Scientist: The site on this endonuclease domain-containing protein from Saprospirales features a tryptophan on a helix, offering a broad aromatic face to a nanobody binder.

The target sequence is MSYKTVLELARWMRTNPTPAEQIFWSKVRNKKFYGLKFYRQYIIEHSNILGSKSFFISDFYCHQGKTIIEIDGDIHHYQMEYDQLREERLIEMEYNILRFENDLVLNNWNAVESELKRKLLL

The starting nanobody is QVQLVESGGGLVQAGGSLRLSCAASGSIGSFFLAGWYRQAPGKERELVAAIRSSGDSTYYADSVKGRFTISRDNAKNTVYLQMNSLKPEDTAVYYCAASKSKYMDYYWGQGTQVTVSS

Computed backbone of the complex, before any changes:
């Protein structure tokens, strides 16, 4: 997949967030979360095999702790074995991955905030 | 294995309509993102339309906005592209593509030819 296409998809997803993404962004945009800067739909090249590049688009990213933040929809969309090797690749690249369930972001921001503070500030 | 099979292509006069279908088979389950791409001879493959698993969020390239509609039927594991007001510049091979995750490793269909005559 070309980088141009990945950029178009990322731009589209930034301007068309899910309800949970909207809530998360509303809480962290403009350095509102303890002065930290968050990015939406951040593009990471995770492999380059013989000039063929593959990309990951994170829901959110924070440079503090090199932290990827994923807001997963219903757990039924989880692809354990399919994504496990790719996730291991991101970890090898020294990214930290923090996951929140969609429902938690929608209905219990205090729990999300506590975990973000623990991972990003402490 | 996952297979994506496009259908519904063909020859149509300018101003006409076609409906493309993309049926997913195998053990893919739900997709995170599905879309339609097209490639005209001598051109790069371009994104035409995309739909997220929620079904409420759709993307359209500027060249097709208002004329094309992407949709899905989760029970049939099928994605559709309704193409209205077709123009000769819409002539291309149309490919269905889907990703199971945000790692953007796509499964691709074999493509279906759409030819719009003046």
């Amino acid at each position: 997949m070309s980088y141009k296409t990945v950029l178009e998809l990322a731009r589209w997803m930034r301007t068309n967030p899910t309800p949970a993404e909207q809530i998360f962004w509303s809480k962290v945009r403009n350095k509102k979360f303890y002065g930290l800067k968050f990015y939406r739909q951040y593009i990471i090249e995770h492999s380059n095999i013989l000039g063929s590049k593959s990309f990951f688009i994170s829901d959110f990213y924070c440079h503090q702790g090199k932290t990827i933040i994923e807001i997963d929809g219903d757990i039924h969309h989880y692809q354990m074995e399919y994504d496990q090797l790719r996730e291991e690749r991101l970890i090898e690249m020294e990214y930290n991955i923090l996951r929140f369930e969609n429902d938690l972001v929608l209905n219990n921001w205090n729990a999300v905030e506590s975990e973000l503070k623990r991972k990003l500030l402490l | 294995q996952v297979q994506l099979v496009e259908s519904g292509g063909g020859l149509v006069q300018a101003g006409g309509s076609l409906r493309l279908s993309c049926a997913a088979s195998g053990s893919i389950g739900s997709f995170f993102l599905a879309g339609w791409y097209r490639q005209a001879p001598g051109k790069e493959r371009e994104l035409v339309a995309a739909i997220r698993s929620s079904g409420d969020s759709t993307y359209y390239a500027d060249s097709v906005k208002g004329r094309f509609t992407i949709s899905r039927d989760n029970a049939k594991n099928t994605v559709y592209l309704q193409m209205n007001s077709l123009k000769p510049e819409d002539t291309a091979v149309y490919y269905c593509a889907a990703s199971k995750s945000k790692y953007m490793d796509y499964y691709w269909g074999q493509g279906t030819q759409v030819t719009v005559s003046s």

Colleague: All structures and outcomes here come from prediction, so real binding may differ. Numbering is sequential along each chain, without an antibody scheme. The binder's CDR1 and CDR2 gather around that tryptophan, target Trp12, while CDR3 reaches the target strand carrying Ile57 and the helix carrying Asp83.

Scientist: What happens with T58L in the binder's CDR2 and S101R in CDR3?

Colleague: That mutant ranks far lower than the start, with no reliable pose. Binder Thr58 originally hydrogen-bonds to target Trp12 through its backbone, which leucine could also do. Binder Ser101 hydrogen-bonds to target Asp83, and arginine may be too bulky there, though this pair cannot separate the effects.

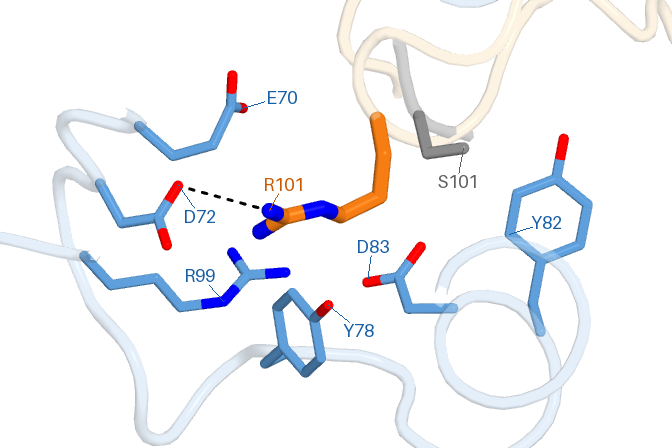
S101R near target Tyr82 and Asp83, with the old side chain gray, the new one orange and target residues blue. These views use one predicted model apiece and draw its polar contacts as dashes; the text follows the consensus of the predictions, so the two can differ.

Scientist: And S57T with Y59F, both in CDR2?

Colleague: The ranking hardly moves, so the start stays. Threonine rests against target Asn16, which serine only grazes. Phenylalanine covers target Trp12 as tyrosine does, suggesting the hydroxyl contributes little.

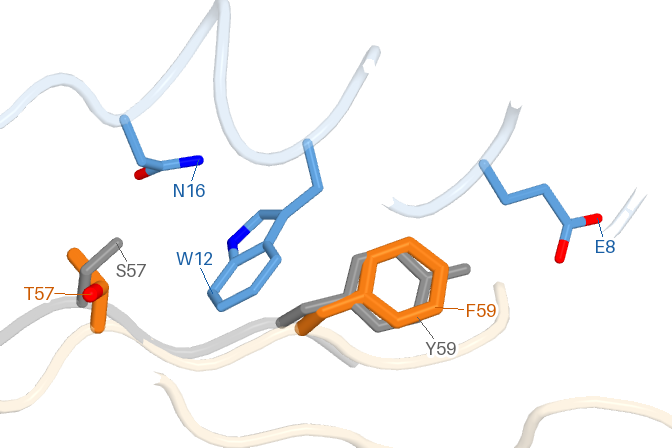
Y59F and S57T beside target Trp12 and Asn16.

Scientist: How about L33M in CDR1, Y59V, and M104I and D105V in CDR3?

Colleague: The modelled interface deteriorates. Binder Met33 keeps target Leu9 but trades Trp12 for Met13, while binder Val59 and Ile104 retain their partners. Binder Val105 loses aspartate's salt bridge to target Arg86 and hydrogen bond to target Ser54, with nothing in return. Any of these mutations could contribute.

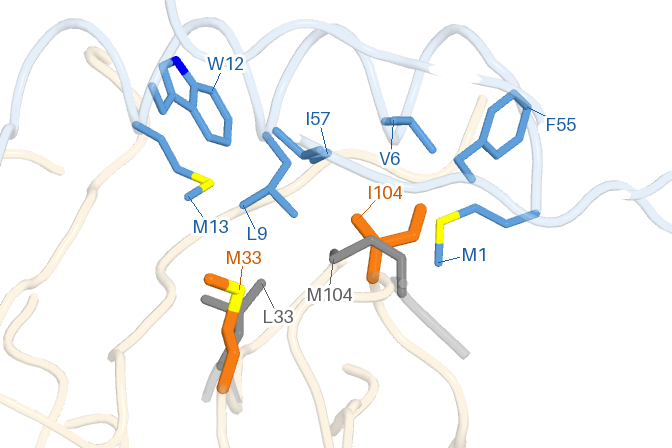
M104I and L33M among target Met1, Leu9, Trp12, Met13 and Ile57.

Scientist: What of I51L in CDR2 with Y103I in CDR3?

Colleague: It scores below the start. Binder position 51 only brushes the target either way. Binder Tyr103, however, lies among target His46, Phe56, Asp83, Arg86 and Leu90, and isoleucine hardly reaches that pocket. A short, branched side chain probably cannot replace a broad ring.

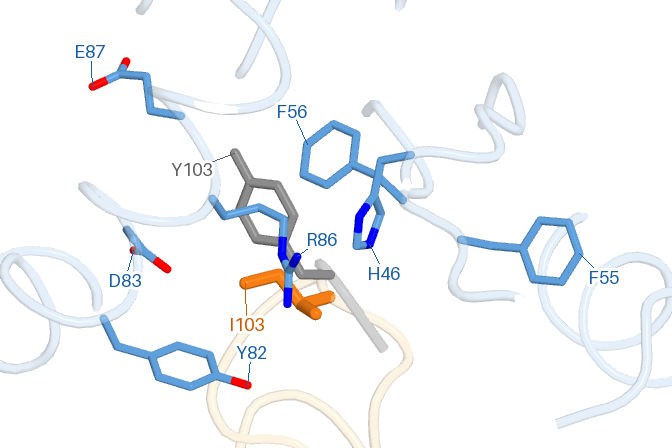
Y103I near target His46, Phe56 and Arg86.

Scientist: Suppose the mutations are Y103F and D105N.

Colleague: They rank level with the start, which stays. Phenylalanine fills the same pocket and also touches target Glu87. Asparagine still leans on target Arg86 but gives up the salt bridge and hydrogen bond. Either both mutations matter little or they offset each other.

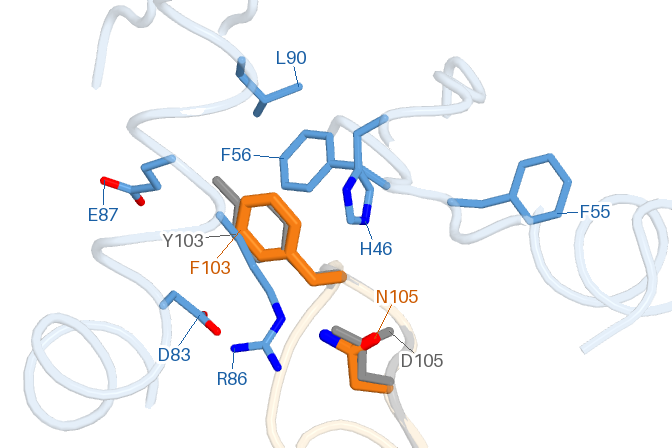
Y103F and D105N beside target Phe56, Arg86 and Glu87.

Scientist: And that pair together with L33I and T58L?

Colleague: Again there is no appreciable change, and nothing is kept. The pair behaves as before, binder Ile33 holds target Leu9 and Trp12, and binder Leu58 preserves the backbone hydrogen bond. Since T58L is tolerated here, S101R looks the likelier cause of the first mutant's result.

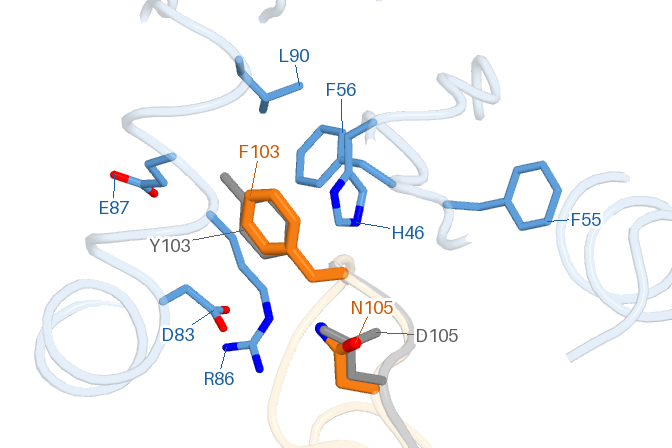
Y103F and D105N near target His46, Phe56 and Arg86.

Scientist: What do K102R and M104L do in CDR3?

Colleague: The mutant ranks higher and becomes the best design so far. Binder Lys102 already pairs backbones with target Ile57 and forms salt bridges to target Asp59 and Glu70. Arginine keeps these, adding a salt bridge to target Glu21 and a hydrogen bond to Gln41. Its broad guanidinium group plausibly suits this acidic cluster. Binder Leu104 stays on target Ile57 and swaps Met1 for Val6, so the credit may be shared.

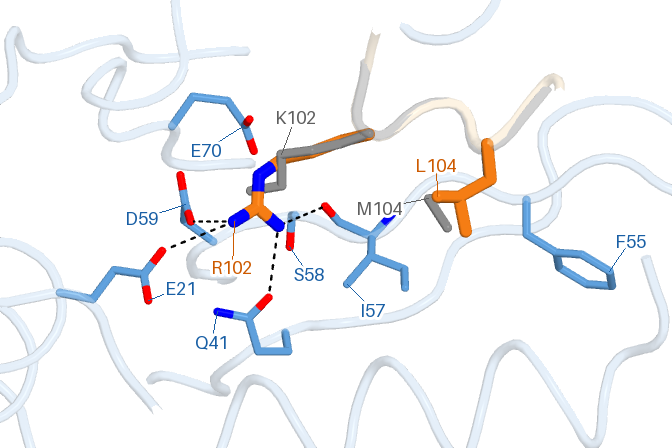
K102R and M104L with target Glu21, Gln41, Ile57, Asp59 and Glu70.

Scientist: On that background, what about L33I, S54E, T58L and K100L?

Colleague: The modelled interface improves, and all four carry forward. In CDR2, Glu54 settles against target Thr18 and hydrogen-bonds to target Asn102, apparently helped by its longer reach. In CDR3, Leu100 keeps lysine's backbone hydrogen bond to target Gln79 and adds nonpolar contact with target Tyr82. Binder positions 33 and 58 keep their contacts, making the other two the likelier contributors.

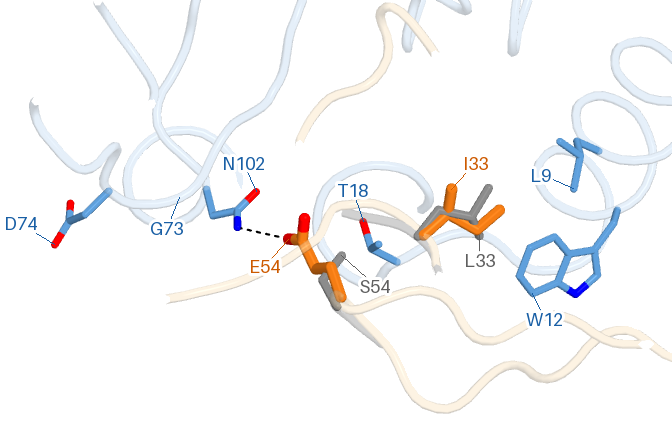
L33I and S54E near target Leu9, Trp12, Thr18 and Asn102.

Scientist: How does I33M, E54L, L100Y and L104S fare?

Colleague: It scores far below the best design so far and cannot be placed with confidence. Leucine cannot make glutamate's hydrogen bond to target Asn102, and serine offers little nonpolar surface to target Val6 and Ile57. The mutations facing target Trp12 and Tyr82 could matter too, but without a pose the cause is unresolved.

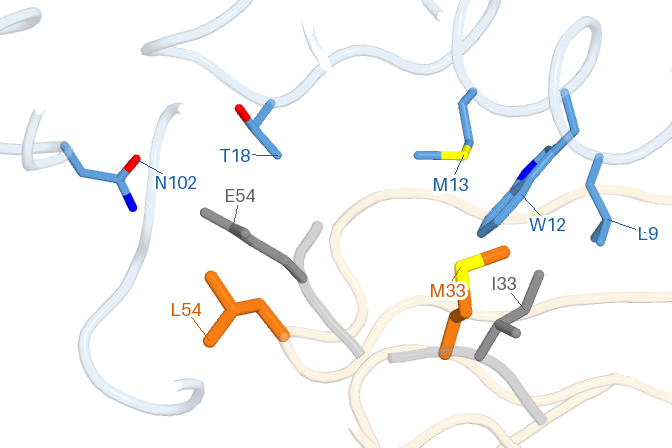
I33M and E54L beside target Trp12, Thr18 and Asn102.

Scientist: What about S30R in CDR1 with Y103E?

Colleague: That is computed to be strongly unfavorable. Binder Arg30 finds no lasting partner, where serine grazes target Gln79. Binder Glu103 gains a salt bridge to target Arg89 and still touches Phe56 and Arg86, but leaves His46, Asp83 and Leu90. Binder Ser101 also loses its hydrogen bond. A new charge pair seems a poor exchange for a ring filling the pocket.

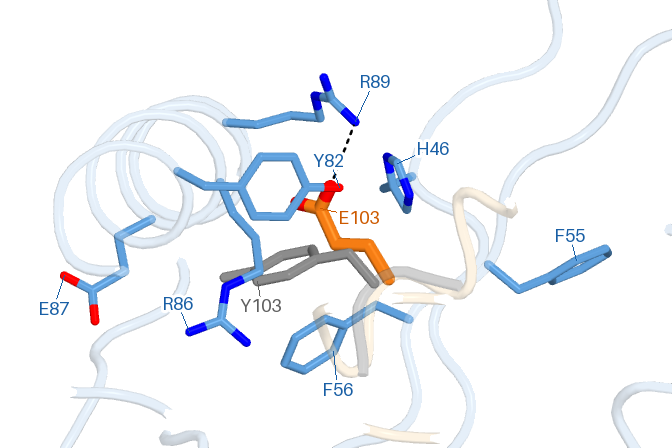
Y103E among target Phe56, Arg86 and Arg89.

Scientist: And I33Y with Y107L, at the end of CDR3?

Colleague: This mutant ranks much worse. Binder Tyr33 keeps target Trp12 but shifts from Leu9 to Met13, and binder Arg102 loses its salt bridge to target Asp59. Binder position 107 has little contact to lose, so the larger ring at 33 may be displacing the binder.

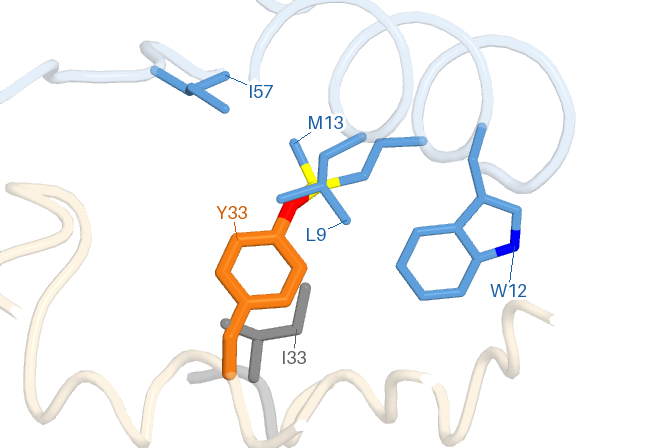
I33Y beside target Leu9, Trp12 and Met13.

Scientist: What comes of Y59Q, L100R, S101R and Y103F?

Colleague: It ranks far lower, and no trustworthy pose emerges. Y103F is tolerated in earlier mutants, which points toward the others. Glutamine removes a ring from target Trp12, and Arg100 puts a charge where leucine meets target Tyr82. S101R again accompanies a lost pose, though it is not isolated.

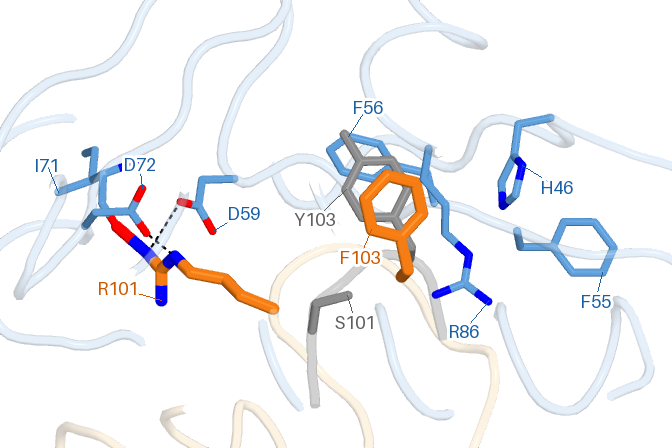
Y103F and S101R near target His46, Phe56, Asp59 and Arg86.

Scientist: How do Y103F and D105N behave on the best design so far?

Colleague: The ranking is essentially unchanged, so neither is adopted. Phenylalanine again adds target Glu87, though the backbone hydrogen bond to target His46 goes. Asparagine touches target Arg86 without a salt bridge, suggesting that this charge pair is dispensable.

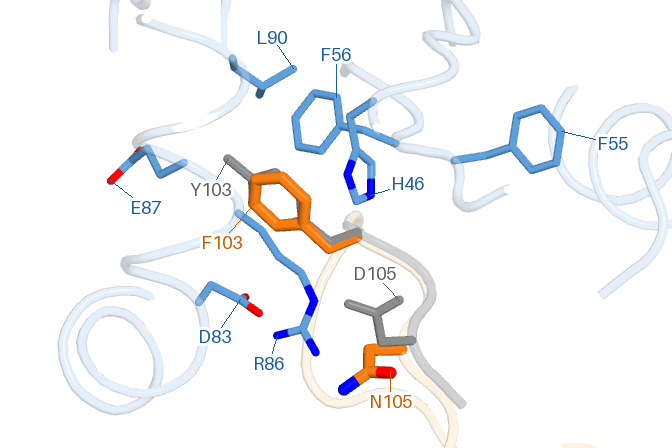
Y103F and D105N with target His46, Arg86 and Glu87.

Scientist: What about I33L, R52N, Y59A and Y107H?

Colleague: The modelled interface deteriorates sharply, leaving no dependable pose. I33L merely restores the starting residue. In CDR2, Arg52 lies across target Trp12 and Met13 and forms salt bridges with target Glu21 and Asp59, which short, neutral asparagine cannot do. Alanine at binder position 59 strips more cover from Trp12. Those losses are plausible causes.

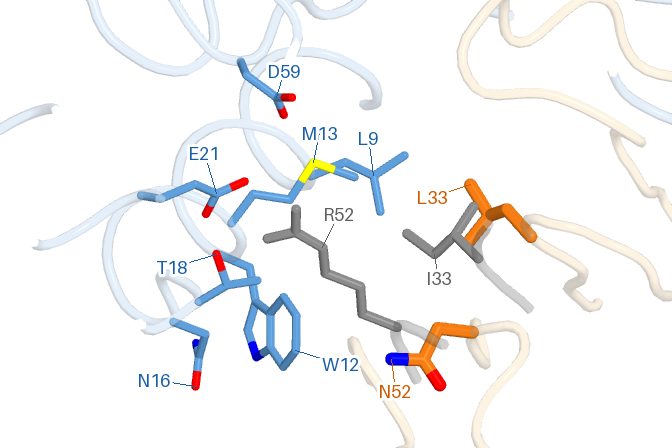
R52N and I33L near target Trp12, Met13, Glu21 and Asp59.

Scientist: And S57V with L100F?

Colleague: The pair scores well below the best design so far, a large drop. Binder Ser57 by now hydrogen-bonds to target Trp12 and touches Asn16, whereas valine has no hydroxyl and only skims Asn16. Binder Phe100 loses both target Tyr82 and the backbone bond to Gln79. Binder Ile33 also slips off Trp12, suggesting a wider shift.

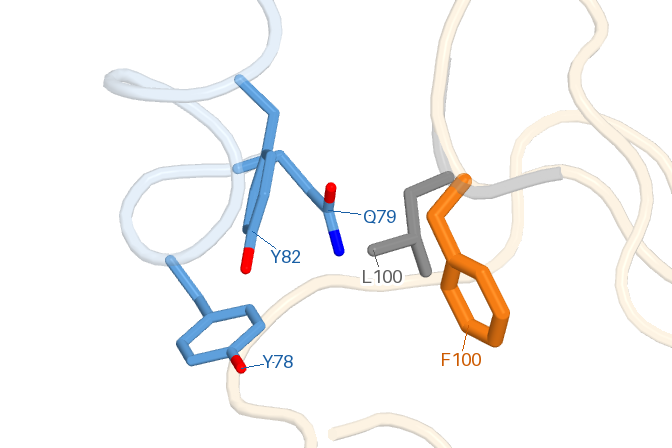
L100F beside target Tyr78, Gln79 and Tyr82.

Scientist: What does A34L, in CDR1, do alongside Y103F?

Colleague: The combination is computed to be favorable, and both mutations stay. Phenylalanine keeps the pocket and adds target Glu87, while the hydrogen bonds from binder positions 103 and 105 disappear. Binder position 34 makes no stable target contact before or after, so the contacts don't explain the gain well. Leucine might alter the nanobody's internal packing.

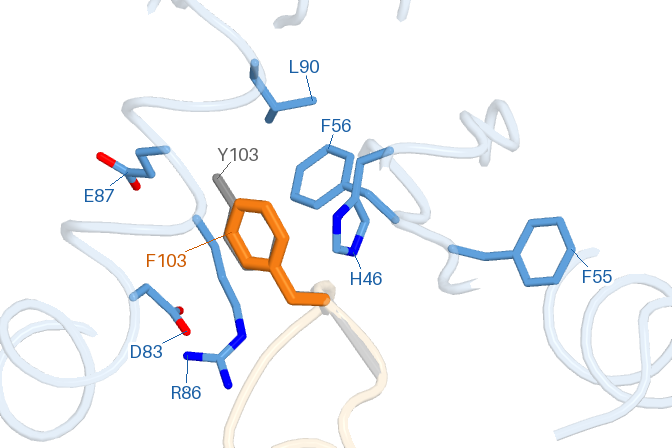
Y103F among target His46, Phe56, Arg86, Glu87 and Leu90.

Scientist: And G55N in CDR2 with S99I in CDR3?

Colleague: This mutant ranks better and becomes the best design so far. Neither original residue holds the target. Binder Asn55 now hydrogen-bonds to the backbone of target Asn16 and Pro17 and rests on Thr18, while binder Ile99 meets target Met1. An amide suits exposed loop backbone, and isoleucine suits methionine. Together they seem to outweigh losing binder Ser57's hydrogen bond and bringing binder Glu54 near the like-charged target Glu21.

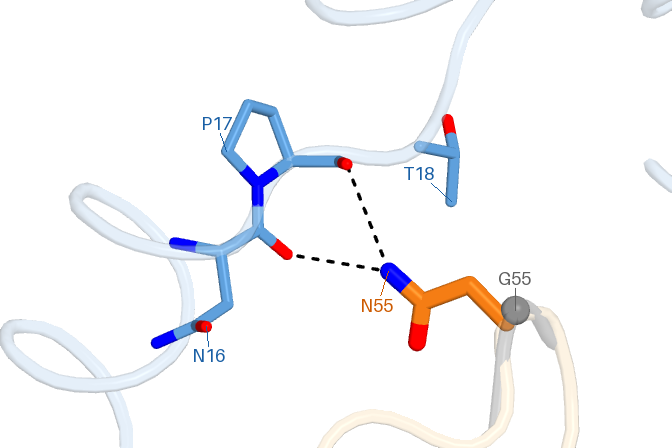
G55N beside target Asn16, Pro17 and Thr18.

Scientist: Which design is best overall?

Colleague: That one, which ranks far above the start with a confidently predicted interface. It carries L33I, A34L, S54E, G55N, T58L, S99I, K100L, K102R, Y103F and M104L.

Its sequence is QVQLVESGGGLVQAGGSLRLSCAASGSIGSFFILGWYRQAPGKERELVAAIRSENDSLYYADSVKGRFTISRDNAKNTVYLQMNSLKPEDTAVYYCAAILSRFLDYYWGQGTQVTVSS

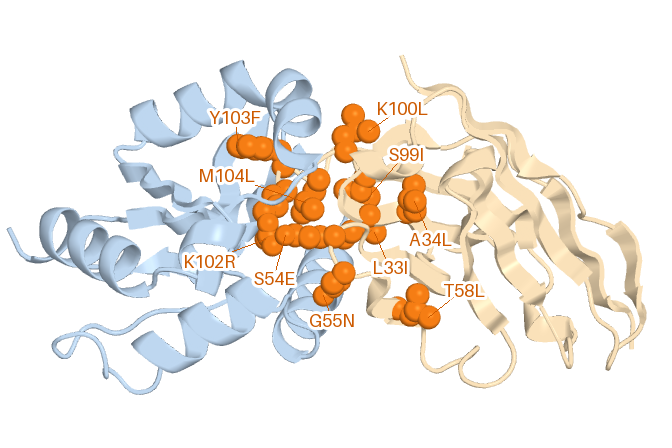
The whole final complex, with the target pale blue, the binder pale orange and side chains that differ from the start as orange spheres.

Scientist: So what does this target want from a binder?

Colleague: The predictions favor surrounding target Trp12 with leucine or isoleucine at binder position 33, arginine at 52 and an aromatic ring at 59. In CDR3 they favor serine at 101 for target Asp83, arginine at 102 for the acidic cluster, and phenylalanine or tyrosine at 103 for the pocket by target Phe56 and Arg86. Aliphatic residues at binder positions 99, 100 and 104 suit the nonpolar patches, while Glu54 and Asn55 supply hydrogen bonds at the edge.

Most mutations come in groups, so individual blame is inferred. Still, the predictions argue against arginine at binder position 101, rings at 33 or 100, shortening Arg52, and replacing the ring at 103 with a branched or charged side chain.